# Tuning a nanobody against an HTH LytTR-type domain

The starting design was a 125-residue nanobody (VHH) modelled against an HTH LytTR-type domain-containing protein from Cytophagales. All structures and binding changes described here were computed, not measured in the laboratory.

Target sequence: MNHFSLSQHPGVHIGAHTRVQITEIVYCEGDRNYTHVHFVRRPKLTLSVTMRVLHERLGEQGFLRISRSAVVNLDYIAHYDSRQVILRNGLALPIARRRRKQVQSALESIF

Starting nanobody: EVQLVESGGGLVQPGGSLRLSCAASGFDFELYAIAWFRQAPGKEREGVSGIRALGGKTYYADSVKGRFTISSDNAKNTVYLQMNSLRPEDTAVYYCARQARVLRLNLDPSNYGYWGKGTLVTVSS

The two are predicted to dock like this:
């Protein structure tokens, strides 16, 4: 038996009636009381939850908060430096100045 | 489709050497951690060594440190495990695996979601 497969997780519940596979999510964008979930192959979804709550629902591993308004899926990082993360779709997302040290430390521990 | 194909296994005498290869395809080779695991008859699968090409990080189980070296050839999308000073205890089927997500490099098999079919290494007189 392959105990390495955690039941082939059927997706993560991110809102009232919405379950998605983590691999579909590119990044999450905060907008005051709303969070926009950006996907690889489907239209973005807007949820009435905070970035913090959504990040907790997604699980902390594999996602990195780089600013008040952005959580990125590490699977989609193309490049990064001290000021920004560039995603595989070409989008550049700034790293908050107050978070530079901790974000850099997290990225260095992984890469 | 993610594929991992191991090769290089065989029969070798104690103290000998082998080099295993893992040819990878279907994913961003440099981004994801790739690791070797091994399973001897009647035992649980255990981690041996891992690498992430982006950043050049490597990790070794204590039992193989100083004897085994993991490396990659990014142009060929291939990971190598150079196994020196082999012992009978190293006898196992060796599997190449890719981490399911981009996470800190580790040898926890529950974090690996894609597996090759394995290559047999036998260390015997």
């Amino acid at each position: 038996m392959n105990h390495f497969s955690l039941s082939q997780h059927p997706g993560v519940h991110i809102g009232a009636h919405t379950r998605v596979q983590i691999t579909e999510i590119v990044y999450c964008e905060g907008d005051r009381n709303y969070t926009h979930v950006h996907f690889v192959r489907r239209p973005k979804l807007t949820l009435s939850v905070t970035m913090r709550v959504l990040h907790e629902r997604l699980g902390e591993q594999g996602f990195l908060r780089i600013s008040r308004s952005a959580v990125v899926n590490l699977d989609y990082i193309a490049h990064y430096d001290s000021r920004q993360v560039i995603l595989r779709n070409g989008l550049a997302l700034p790293i908050a100045r107050r978070r530079r040290k901790q974000v850099q430390s997290a990225l260095e521990s992984i890469f | 489709e993610v594929q991992l194909v191991e090769s290089g296994g065989g029969l070798v005498q104690p103290g000998g050497s082998l080099r295993l290869s893992c040819a990878a395809s279907g994913f961003d080779f440099e981004l994801y951690a790739i690791a070797w695991f091994r399973q001897a008859p009647g035992k649980e699968r255990e981690g041996v060594s891992g690498i992430r090409a982006l950043g050049g990080k490597t990790y070794y189980a204590d039992s193989v440190k100083g004897r085994f070296t993991i490396s990659s050839d990014n142009a060929k999308n291939t990971v190598y495990l150079q196994m020196n000073s082999l012992r009978p205890e190293d006898t196992a089927v060796y599997y190449c695996a890719r981490q399911a997500r981009v996470l800190r490099l580790n040898l926890d098999p529950s974090n690996y979601g894609y597996w090759g079919k394995g290559t047999l290494v036998t260390v015997s007189s």

Residues are numbered sequentially along each chain, without an antibody numbering scheme.

All three binding loops met the target. In CDR1, Leu31 lay against target Asp75 and Phe111, and Tyr32 hydrogen-bonded to Asp75. In CDR2, Arg52, Leu54 and Lys57 gathered around the target's C-terminal end, Glu108 to Phe111. In CDR3, Arg101 and Val102 met the region around Asp75, Leu103 touched target Gln61, and Arg104 hydrogen-bonded to target Ser109. Framework residues Arg45 and Trp115 rested on target Phe4.

Each step mutated the parent sequence, meaning the best design up to that point, and was compared with it.

## 1. Gly55→Leu

Gly55→Leu yielded a much looser predicted binder. The CDR2 glycine had only grazed target Phe111. Leucine packed against that ring, but binder Lys57 lost its packing on target Ser109 and Ile110. The added bulk may have disturbed the loop, costing more than the new contact supplied.

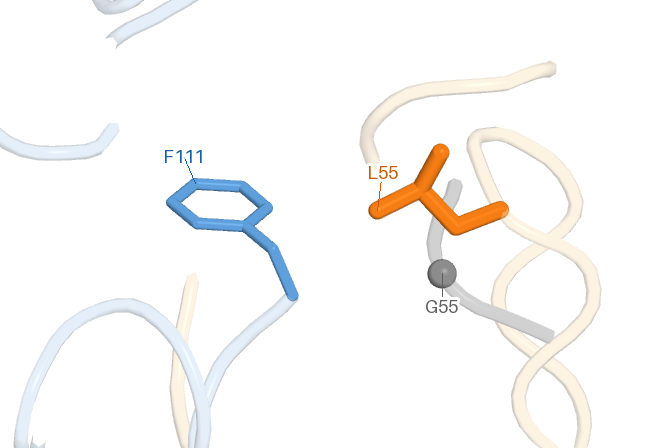
Gly55→Leu beside target Phe111, with the old side chain in gray, the new one in orange and target residues in blue. Dashes in these pictures mark polar contacts in a single prediction; some don't hold up in repeat predictions, and the text doesn't count them.

## 2. Val102→Leu

The Val102→Leu variant was predicted to be a far weaker binder than the parent sequence. In CDR3, valine had nestled against target Leu74, Asp75 and Phe111 while its backbone hydrogen-bonded to Asp75. With leucine, the nanobody could not be placed reliably. Both residues are hydrophobic, so the likely problem was size or shape.

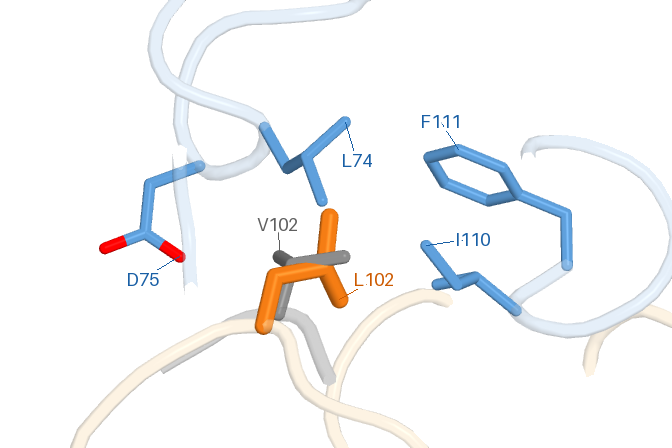
Val102→Leu with target Leu74, Asp75, Ile110 and Phe111.

## 3. Arg52→Val

In terms of predicted binding, Arg52→Val was a large setback. The CDR2 arginine had hydrogen-bonded to the backbone of target Ile110 and packed against Ile110 and Phe111. The variant had no dependable binding pose, plausibly because valine offers neither arginine's reach nor a side-chain hydrogen-bond donor.

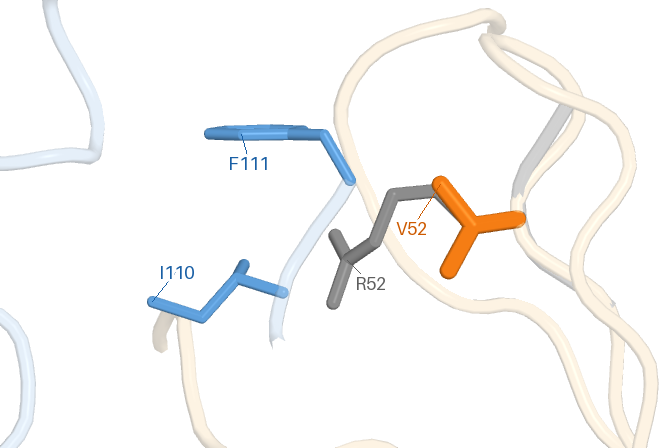
Arg52→Val, laid onto the parent's pose, with target Ile110 and Phe111.

## 4. Asp28→Glu

With Asp28→Glu, the modelled complex seemed more tightly bound. The CDR1 aspartate had scarcely reached target Arg88, whereas glutamate packed against it and formed a salt bridge. The charge was unchanged, so the extra methylene group probably brought the carboxylate within pairing distance. This variant became the parent sequence.

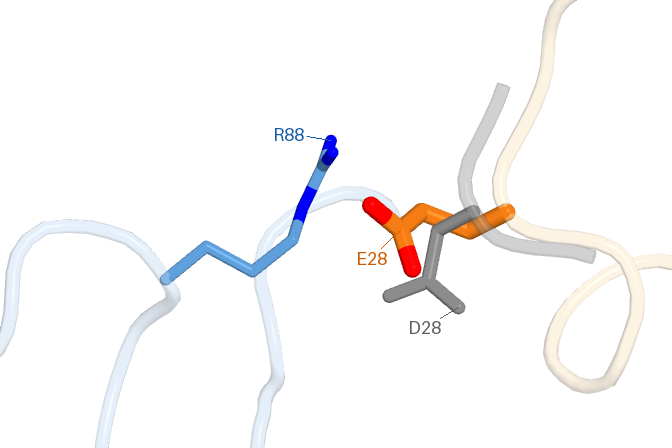
Asp28→Glu beside target Arg88.

## 5. Leu103→Thr

The Leu103→Thr change was roughly neutral for predicted binding. Both leucine and the smaller, more polar threonine packed against target Gln61, suggesting that this CDR3 contact did not require a large hydrophobic group. The parent sequence kept leucine.

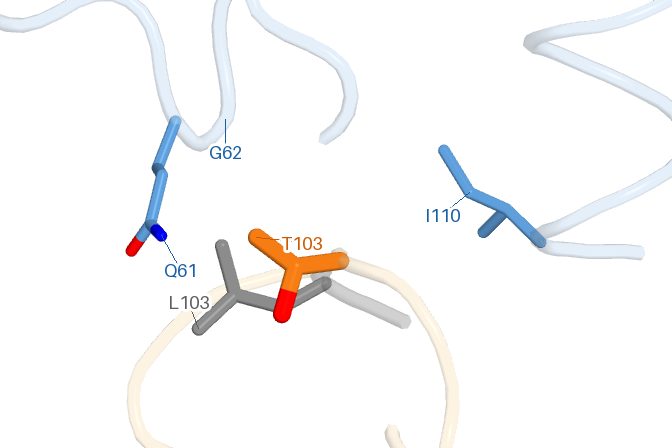
Leu103→Thr with target Gln61, Gly62 and Ile110.

## 6. Tyr114→Arg

Introducing Tyr114→Arg sharply decreased the nanobody's predicted affinity. The tyrosine, at the end of CDR3, had only brushed target Ser5, yet the variant's placement became uncertain. So slight a contact does not explain the loss. The ring may instead have supported the loop's shape, or a positive charge may have been unwelcome there.

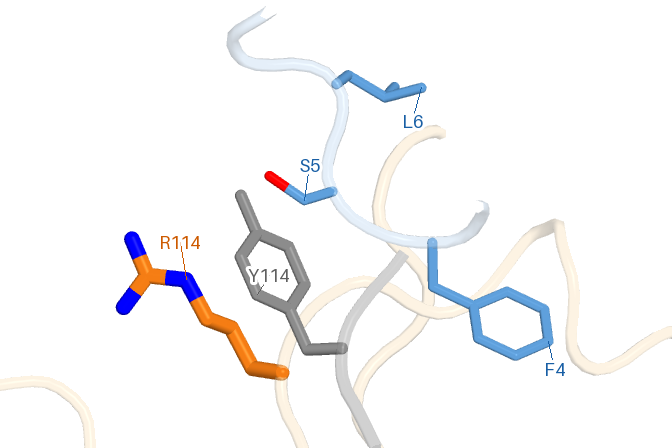
Tyr114→Arg with target Phe4, Ser5 and Leu6.

## 7. Asn111→Tyr

Asn111→Tyr gave a binder predicted to be about equivalent to the parent sequence. This CDR3 asparagine had made no persistent contact with the target, and tyrosine only skimmed target Gln61. The position apparently had room for a ring but little for it to grip. Asparagine was retained.

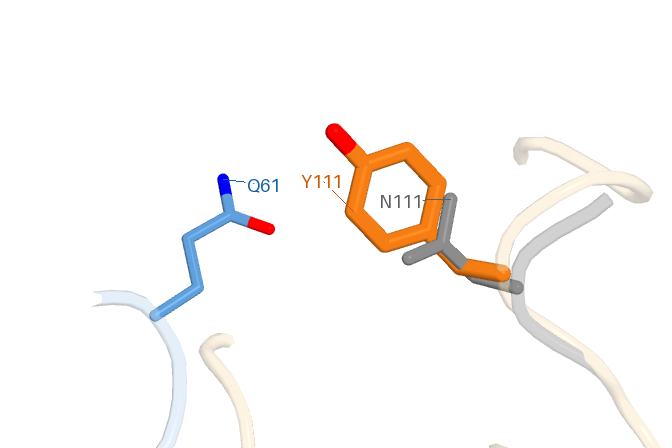
Binder Asn111→Tyr near target Gln61.

## 8. Arg52→Met

Set against the parent sequence, the Arg52→Met variant was a far weaker binder in the prediction. No reliable pose emerged. Methionine is long and flexible enough to mimic arginine's hydrocarbon stem, but cannot donate the hydrogen bond to the backbone of target Ile110. Together with the valine result, this suggested that hydrophobic packing alone was insufficient here.

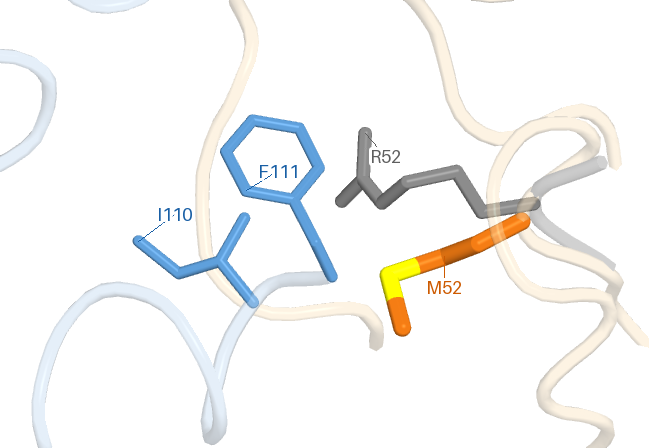
Arg52→Met, laid onto the parent's pose, with target Ile110 and Phe111.

## 9. Leu54→Met

For predicted binding, Leu54→Met was an improvement over the parent sequence. This CDR2 position packed against target Phe111 both before and after, so no new partner accounted for the gain. Methionine's longer reach and polarizable sulfur may have let it settle more closely on the aromatic ring. The mutation was carried forward alongside Glu28.

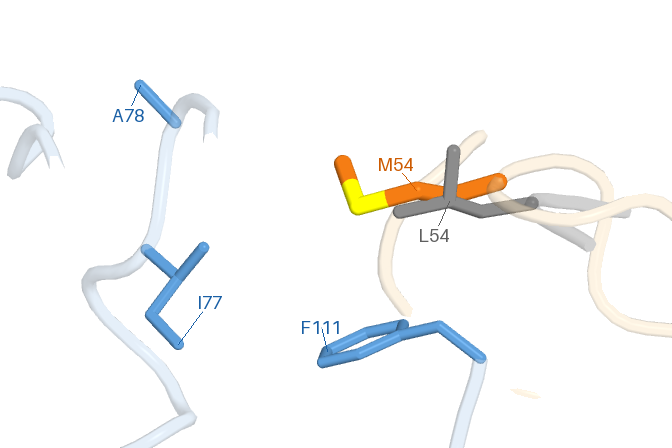
Leu54→Met with target Ile77, Ala78 and Phe111.

## 10. Met54→Ile

With Met54→Ile, the modelled complex seemed more loosely bound. Isoleucine still touched target Phe111, so the contacts alone did not explain the decline. It is shorter than methionine and branches next to the backbone, which may have made the fit poorer. Methionine stayed.

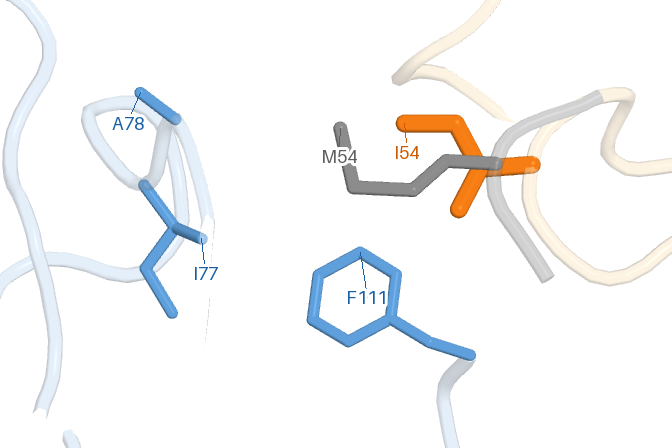
Met54→Ile with target Ile77, Ala78 and Phe111.

## 11. Arg101→Lys

The Arg101→Lys change hurt predicted binding. From CDR3, arginine had formed a salt bridge with target Asp75, hydrogen-bonded to Asn73 and the backbone of Gly62, and packed against Ile22 and Asp75. Lysine kept only the Ile22 contact. Although it preserved the charge, its single amino group apparently could not replace a flat guanidinium group that donates hydrogen bonds in several directions.

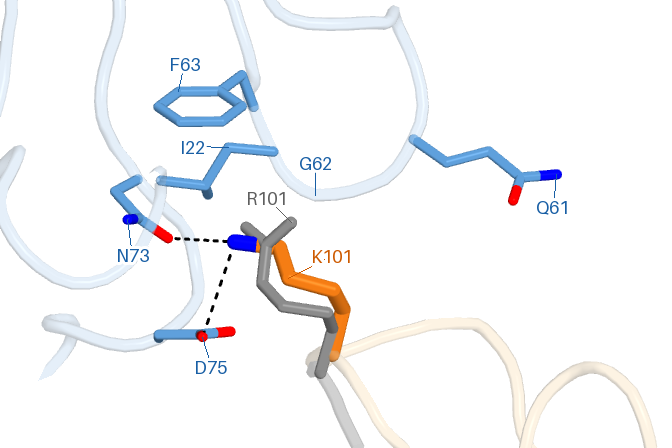
Arg101→Lys with target Ile22, Gln61, Gly62, Phe63, Asn73 and Asp75.

## 12. Tyr114→Phe

Introducing Tyr114→Phe left the predicted affinity essentially unchanged. Neither ring made lasting contact with the target in this comparison. Elsewhere, binder Arg52 gained packing on target Ile110, while binder Arg101 lost packing on target Ile22. The hydroxyl thus seemed dispensable, consistent with the ring or the absence of charge being what mattered in step 6. The parent sequence kept tyrosine.

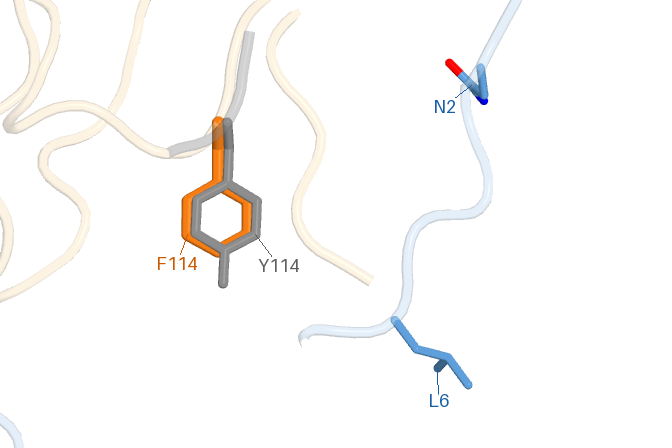
Tyr114→Phe with target Asn2 and Leu6.

## 13. Val102→Lys

Val102→Lys produced a much looser predicted binder, with no trustworthy pose. It put a long, charged side chain where valine had fitted against target Leu74, Asp75 and Phe111. The nearby negative charge of Asp75 evidently did not compensate. Since uncharged leucine had also fared badly, limited space was the simplest shared explanation.

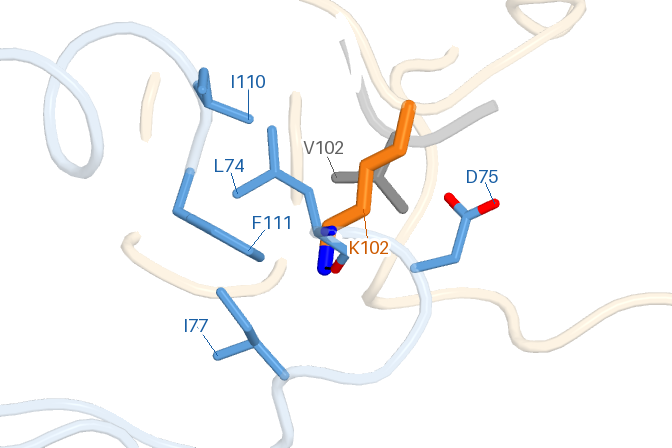
Val102→Lys with target Leu74, Asp75, Ile77, Ile110 and Phe111.

## 14. Arg101→Phe

The Arg101→Phe variant was expected to bind far more weakly than the parent sequence. Its position on the target was unresolved. Phenylalanine has a flat group, as arginine does, but lacks the charge and donors that had engaged target Asp75, Asn73 and Gly62. A nonpolar ring probably left those partners unsatisfied.

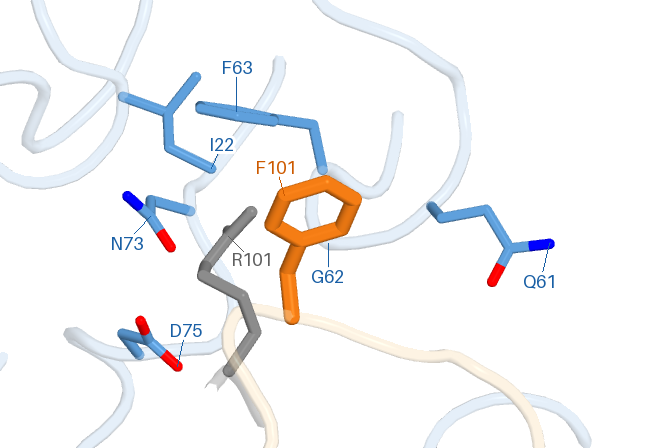
Arg101→Phe with target Ile22, Gln61, Gly62, Phe63, Asn73 and Asp75.

## 15. Met54→Phe

In predicted binding, Met54→Phe was neither a clear gain nor a clear loss. Phenylalanine kept the packing on target Phe111 and also reached target Tyr80, without a net benefit. Sulfur was therefore not essential. Across the residues tried here, a longer hydrophobic reach seemed the useful property. Methionine remained in the parent sequence.

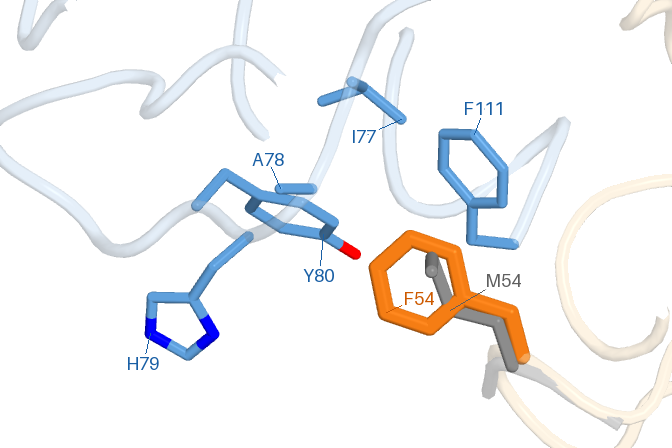
Met54→Phe with target Ile77, Ala78, His79, Tyr80 and Phe111.

## 16. Arg52→Gly

With Arg52→Gly, the computed complex seemed far more loosely bound. Glycine removed the side chain that had hydrogen-bonded to the backbone of target Ile110 and packed on Phe111, and no convincing pose remained. It may also have loosened CDR2, but the missing hydrogen-bond donor was a deficit it shared with valine and methionine.

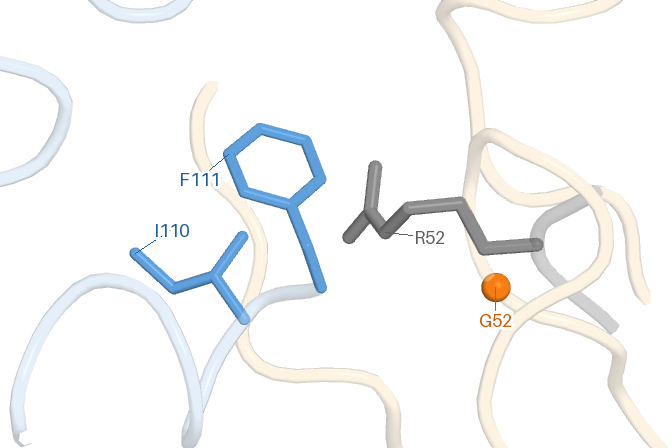
Arg52→Gly, laid onto the parent's pose, with target Ile110 and Phe111.

## 17. Arg101→Thr

The Arg101→Thr change severely hurt predicted binding, leaving the nanobody without a well-defined pose. Threonine can hydrogen-bond, but it is uncharged and probably too short to span target Gly62, Asn73 and Asp75. Of the replacements at this position, lysine had lost least, suggesting that length and charge helped while the full network needed arginine.

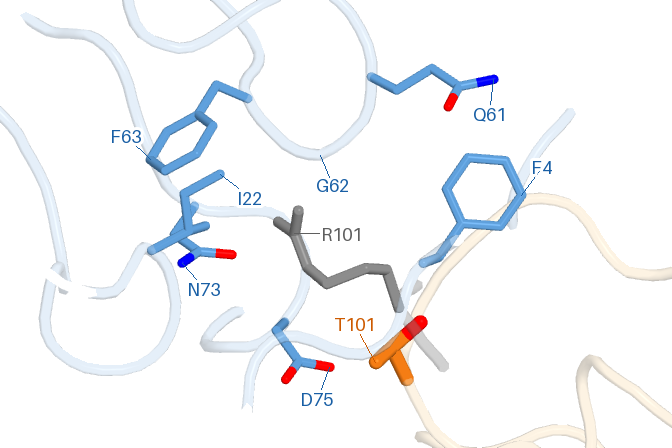
Arg101→Thr with target Phe4, Ile22, Gln61, Gly62, Phe63, Asn73 and Asp75.

## The final design

The best design overall came from step 9 and carried Asp28→Glu/Leu54→Met. It was predicted to bind better than the starting nanobody, and its interface was modelled with confidence.

Final nanobody: EVQLVESGGGLVQPGGSLRLSCAASGFEFELYAIAWFRQAPGKEREGVSGIRAMGGKTYYADSVKGRFTISSDNAKNTVYLQMNSLRPEDTAVYYCARQARVLRLNLDPSNYGYWGKGTLVTVSS

The central contacts around target Asp75 and Phe111 persisted, joined by the salt bridge to target Arg88. At the margins, binder Trp115 now rested on target Asn2, and binder Arg45 and Arg104 no longer made steady contacts.

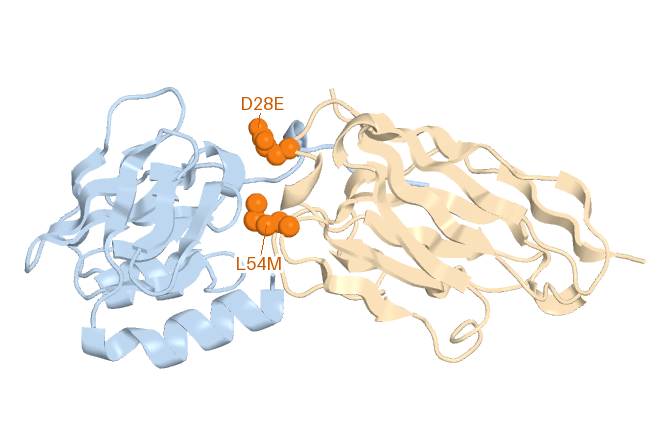
The final complex, with the target in pale blue, the nanobody in pale orange and the changed side chains, Glu28 and Met54, as orange spheres.

## What this target wants from a binder

The predictions favored a binder that engaged both the polar patch around target Asp75 and the C-terminal end around target Phe111. Arginine was preferred at binder position 101, linking target Gly62, Asn73 and Asp75, and at position 52, reaching the backbone of target Ile110. Position 102 favored compact, hydrophobic valine. Binder Leu31, Tyr32 and Lys57 also lined this interface, although they were never varied.

Predicted gains came from refining the surrounding contacts: glutamate at binder position 28, long enough to pair with target Arg88, and methionine at position 54 against target Phe111, where phenylalanine served about equally well. Binder positions 103 and 111 tolerated the substitutions tried, and position 114 accepted either tyrosine or phenylalanine.

The predictions argued against replacing Arg52 or Arg101, even with lysine at 101, and against enlarging Val102. They also disfavored leucine in place of Gly55, isoleucine in place of Met54, and arginine in place of the ring at position 114.